Mutating a nanobody against an actinomycete sensor histidine kinase

The target was a two-component sensor histidine kinase from Actinomycetes, possibly a single domain of it: MRESLRTLNASPPALALGVALRADCSAFSDRTGIPAELVVLDQTPPELPSSRSEALVTAVREALLNVEKHAWASAVVVTVGRFGSSITVAVHDDGVGLGEQHRPGIGLTSTADALARLGGSLTVQSDTDGGTAWRARLPC

The starting nanobody, numbered sequentially along its chain, was: QVQLQESGGGLVQAGGSLRLSCAASGNVSRIALMGWYRQAPGKEREFVAGIFGIFPEYADSVKGRFTISRDNAKNTVYLQMNSLKPEDTAVYYCAALVFREAQWYWGQGTQVTVSS

All structures and binding effects described here were predicted, and none was measured.

The first mutant combined F99→I and E101→N in CDR3, and our calculations indicated that it favored complex formation. I99 covered the same target patch as phenylalanine had: A75, V76, V77, H92, D93 and D94. Position 101 made no lasting contact in either form. Nearby, binder R30 traded its salt bridge with target D94 for hydrogen bonds to the backbone of D129 and G130. A compact aliphatic side chain may have suited the patch, although removing a negative charge could also have helped. This mutant became the reference.

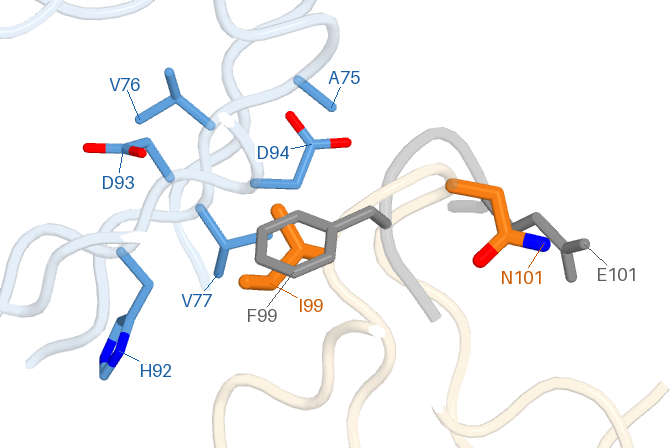
F99→I and E101→N with target A75–V77 and H92–D94; in the close-ups, old side chains are gray, new ones orange and target residues blue. Here and below, any dashes link polar atoms that lie close in one sampled model; the text goes by what most predictions agree on, which may be fewer bonds.

According to the prediction, R30→S in CDR1 with R100→E in CDR3 made the binder no better or worse at holding the target. R30 had formed a salt bridge with target D127, and R100 one with D94. Their replacements only grazed D94 and A75, respectively, suggesting that these probably exposed charge pairs added little. The reference was retained.

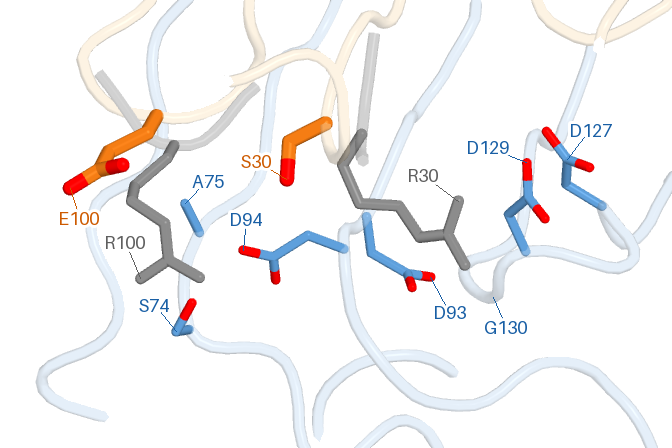
R30→S and R100→E with target S74, A75, D94, D127 and G130.

The computed effect of F52→L in CDR2 was positive. Phenylalanine had rested against target L41, F83 and H92, whereas leucine met T79, A90 and H92 on the strands. Binder framework residues Y37 and R45 also gained hydrogen bonds to target L41 and Q43. The smaller, flexible hydrophobe may have let the nanobody settle more closely. L52 entered the reference.

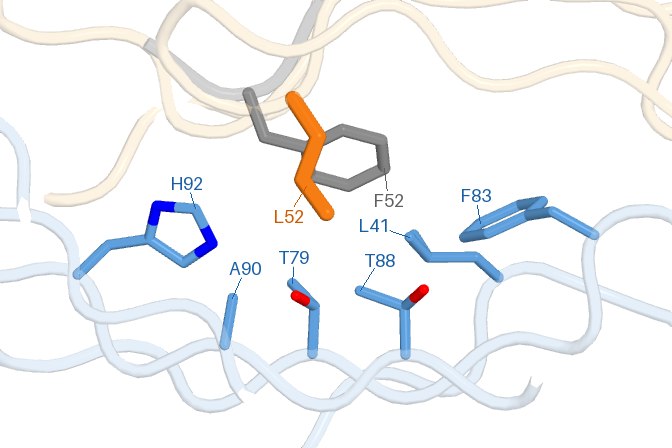
F52→L with target L41, T79, F83, A90 and H92.

Together, R30→N, F55→Y in CDR2 and I99→T were expected to weaken binding. N30 kept the hydrogen bond to target G130 but lost that to D129, and Y55 lay against target R135 as before. T99, however, retained only D93, giving up A75, V76, V77 and H92. A smaller, polar residue on this partly hydrophobic patch was the likeliest cause, though it was not tested alone. The mutations were dropped.

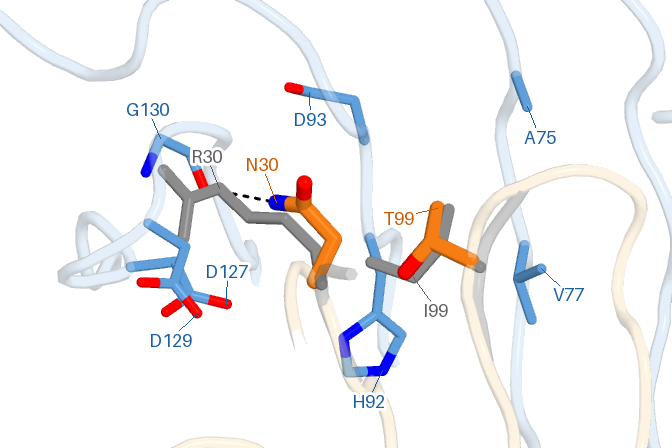
I99→T and R30→N with target A75, V77, H92, D93, D129 and G130.

Carrying I54→G and A59→L in CDR2 and W104→L in CDR3, the nanobody was predicted to be a stronger binder than the reference. G54 gave up most of its contact with target Q125, L59 just brushed G84, and L104 lost the tryptophan's contacts with V39 and L41. Elsewhere, binder L33 reached target L41, F55 reached V124, and L52 shifted from T79 to F83. The mutated residues' own contacts did not explain the gain, though shedding bulk may have let their neighbors fit better. All three were carried forward.

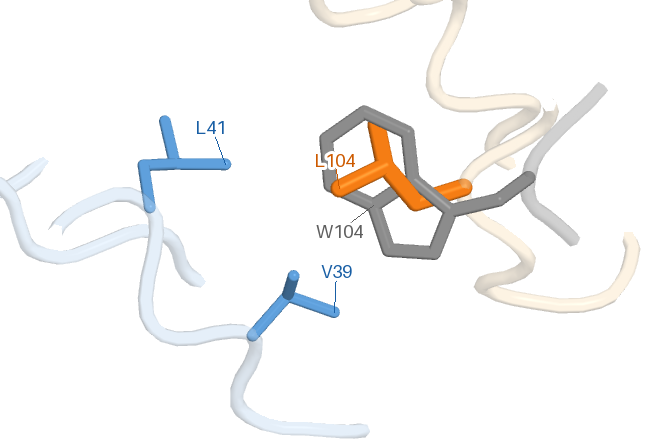
W104→L with target V39 and L41.

Our calculations indicated that L97→I in CDR3 disfavored complex formation. Both isomers touched target V39, but the mutant lost the contact of binder L33 with target L41 and a hydrogen bond from binder D60 to target S85, while L52 regained T79. Isoleucine branches closer to the backbone, which may have nudged the binder out of position. L97 stayed.

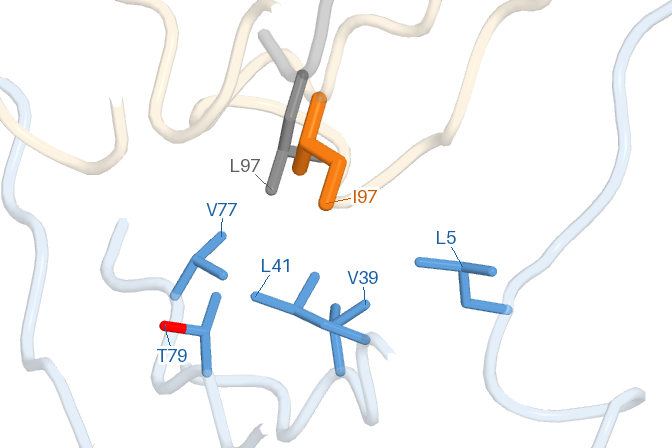
L97→I with target V39, L41, V77 and T79.

According to the prediction, R30→G and L33→F in CDR1, with V98→I in CDR3, left the hold on the target about the same. Glycine gave up the arginine's contacts with target D94 and G130, F33 took over the contact with L41, and position 98 still only skimmed V77. R30 again appeared dispensable, and the reference did not change.

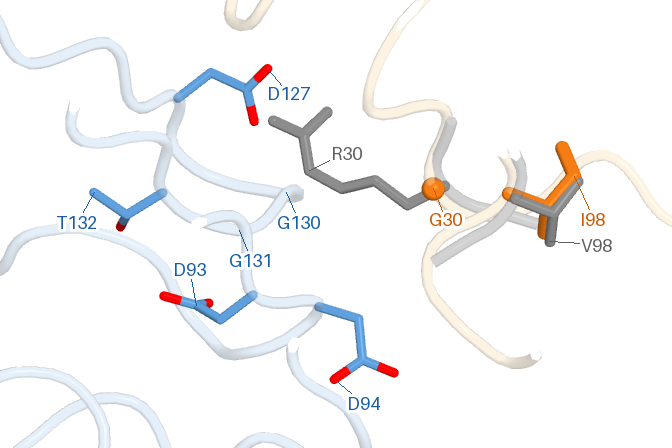
R30→G and V98→I with target D94, D127 and G130.

The modelled effect of E57→F in CDR2 together with I99→F was negative. F57 lay against target F83, T88 and R135, but could not form the glutamate's salt bridges to R135 and R137. F99 covered the same patch as isoleucine, plus D94, while binder A32 exchanged its packing against target H92 for a backbone hydrogen bond. The result agreed with a preference for isoleucine at 99, but either mutation could have been responsible. Neither was kept.

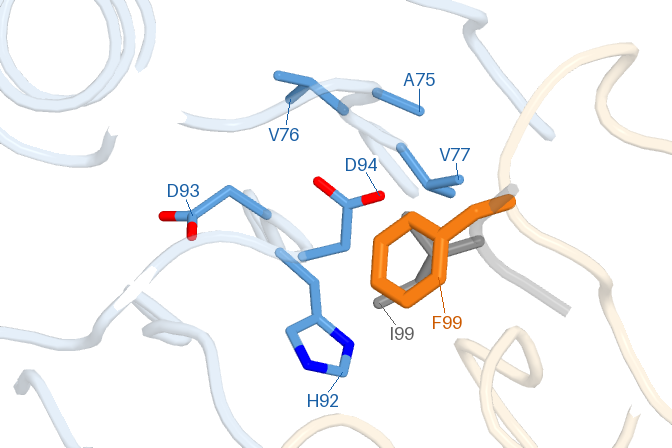
I99→F with target A75–V77 and H92–D94.

E57→I with A102→S in CDR3 was expected to leave binding as it was. I57 kept the contact with target F83 and lost both salt bridges, while S102 touched target E37 as alanine had. Binder K63 also no longer sat near the like-charged target R137, which may have offset the loss. The salt bridges therefore seemed unnecessary, shifting suspicion in the previous mutant toward aromatic bulk at 57 or 99. The reference stood.

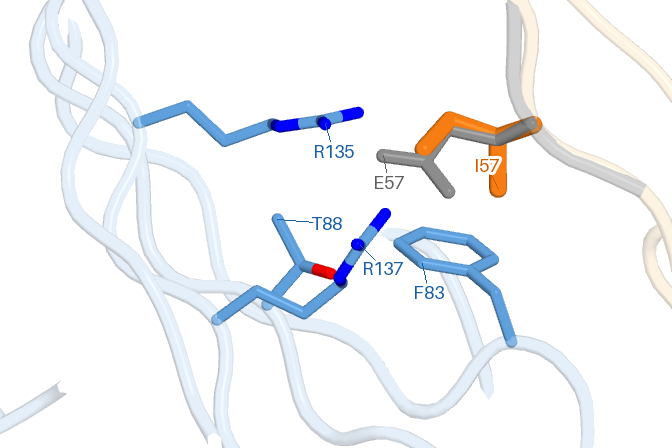
E57→I with target F83, T88, R135 and R137.

Carrying R30→G, L33→F and F55→G, the nanobody was predicted to bind much like the reference. Positions 30 and 33 behaved as they had before. F55 had spread across target T123, V124, Q125 and R135, whereas glycine only grazed R135. The backbones of binder L52 and P56 gained hydrogen bonds to R135, perhaps compensating for the missing ring. The mutant was not adopted.

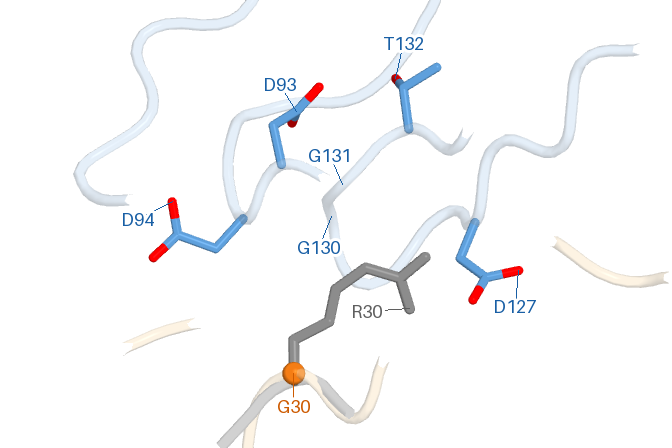
R30→G with target D94, D127 and G130.

Our calculations indicated that F55→W and Y58→Q in CDR2, with L97→F, strongly disfavored complex formation. W55 added target A133 to the old contacts, F97 added V77 alongside V39, and position 58 remained marginal to F83 and G84. Meanwhile, binder R30 lost its packing against target G130, and binder D60 its hydrogen bond to target S85. The larger rings may have propped the surfaces apart, but their effects could not be separated from that of Q58. All three were discarded.

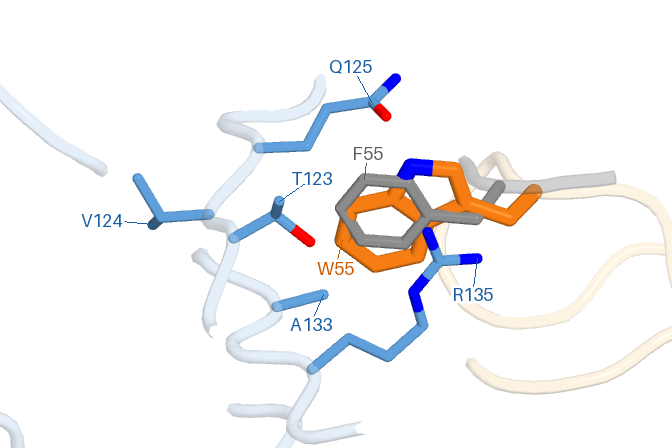
F55→W with target T123, V124, Q125, A133 and R135.

According to the prediction, R30→G, L33→F and L59→A made the binder neither better nor worse at holding the target. G30 again lost target D94 and G130, F33 kept L41, and alanine at 59 brushed G84 as lightly as leucine had. This hinted that L59 had contributed little to the earlier gain that accompanied it. The reference was unchanged.

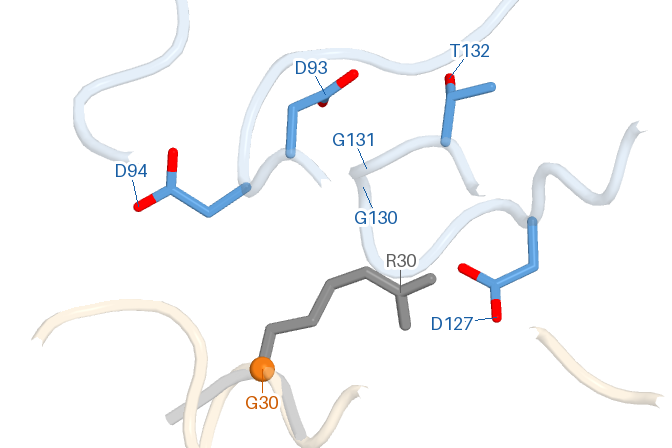
R30→G with target D94, D127 and G130.

The computed effect of L59→K with R100→L was neutral. K59 lost the faint contact with target G84, and L100, like the arginine in this reference, only skirted target S74, A75 and D94. Both positions seemed too peripheral for their charge to matter much. Neither mutation was carried forward.

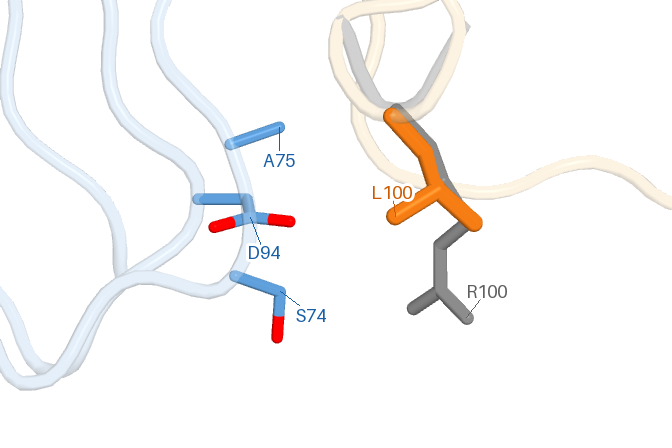
R100→L with target S74, A75 and D94.

F55→S alone was expected to leave binding about level. The ring's packing across target T123, V124, Q125 and R135 gave way to hydrogen bonds from serine to Q125 and R135. This largely polar surface apparently accepted either kind of interaction. F55 remained in the reference.

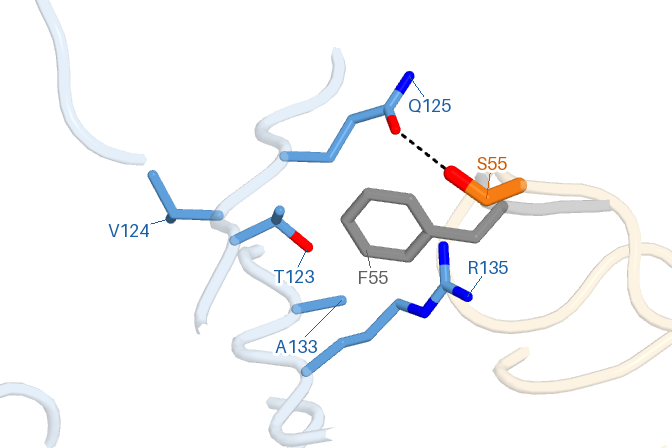
F55→S with target T123, V124, Q125, A133 and R135.

Carrying A32→S in CDR1, with G53→L and L59→M in CDR2, the nanobody was predicted to be a far weaker binder than the reference. S32 kept the contact with target H92 and added a hydrogen bond, while M59 remained marginal to G84. G53 had sat lightly by target H92, Q125 and A133, but leucine pressed against D127 and A133, and neighboring binder L52 lost target F83. Crowding at 53, or a loop shape that needed glycine, was a plausible cause, though S32 could not be excluded. The mutations were dropped.

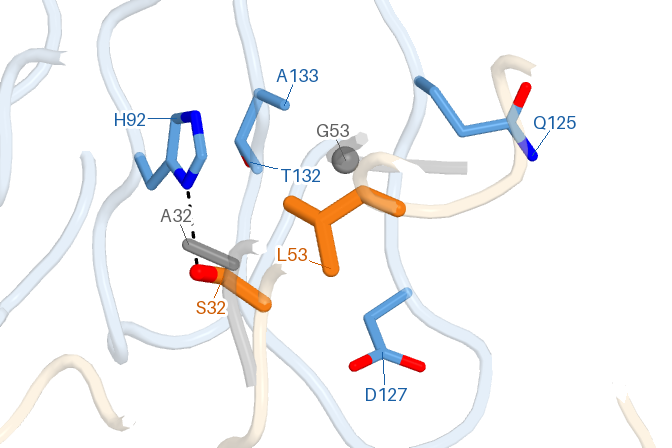
G53→L and A32→S with target H92, Q125, D127 and A133.

The best design overall carried F52→L, I54→G, A59→L, F99→I, E101→N and W104→L. It was predicted to bind far better than the starting nanobody, with a confidently modelled interface: QVQLQESGGGLVQAGGSLRLSCAASGNVSRIALMGWYRQAPGKEREFVAGILGGFPEYLDSVKGRFTISRDNAKNTVYLQMNSLKPEDTAVYYCAALVIRNAQLYWGQGTQVTVSS

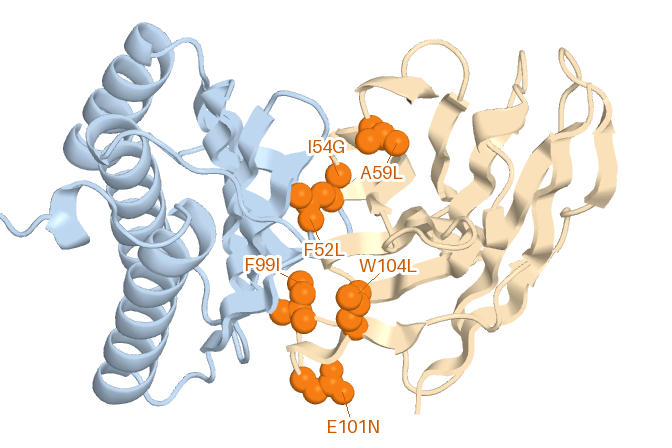
The final complex, with the target pale blue, the binder pale orange and side chains that differ from the start as orange spheres.

The predictions favored medium-sized aliphatic side chains against this target's strands. The clearest cases were binder L52 against target F83 and H92, and binder L97 against target V39, each supported by a single mutation. Binder I99 over target A75–V77, H92 and D93 was also favored, though it was only ever changed alongside other positions. The binder's framework added hydrogen bonds from Y37, R45 and D60 to target L41, Q43 and S85.

Binder positions 30, 59 and 100 tolerated varied chemistry, 33 accepted leucine or phenylalanine, 55 accepted phenylalanine or serine, and 57 could do without its salt bridges. The predictions argued against isoleucine at 97. Less certainly, because the mutations came in groups, they favored keeping 32 and 53 small and avoiding threonine or phenylalanine at 99, phenylalanine at 57 or 97, and tryptophan at 55. Fit appeared to matter more than added bulk or charge pairing.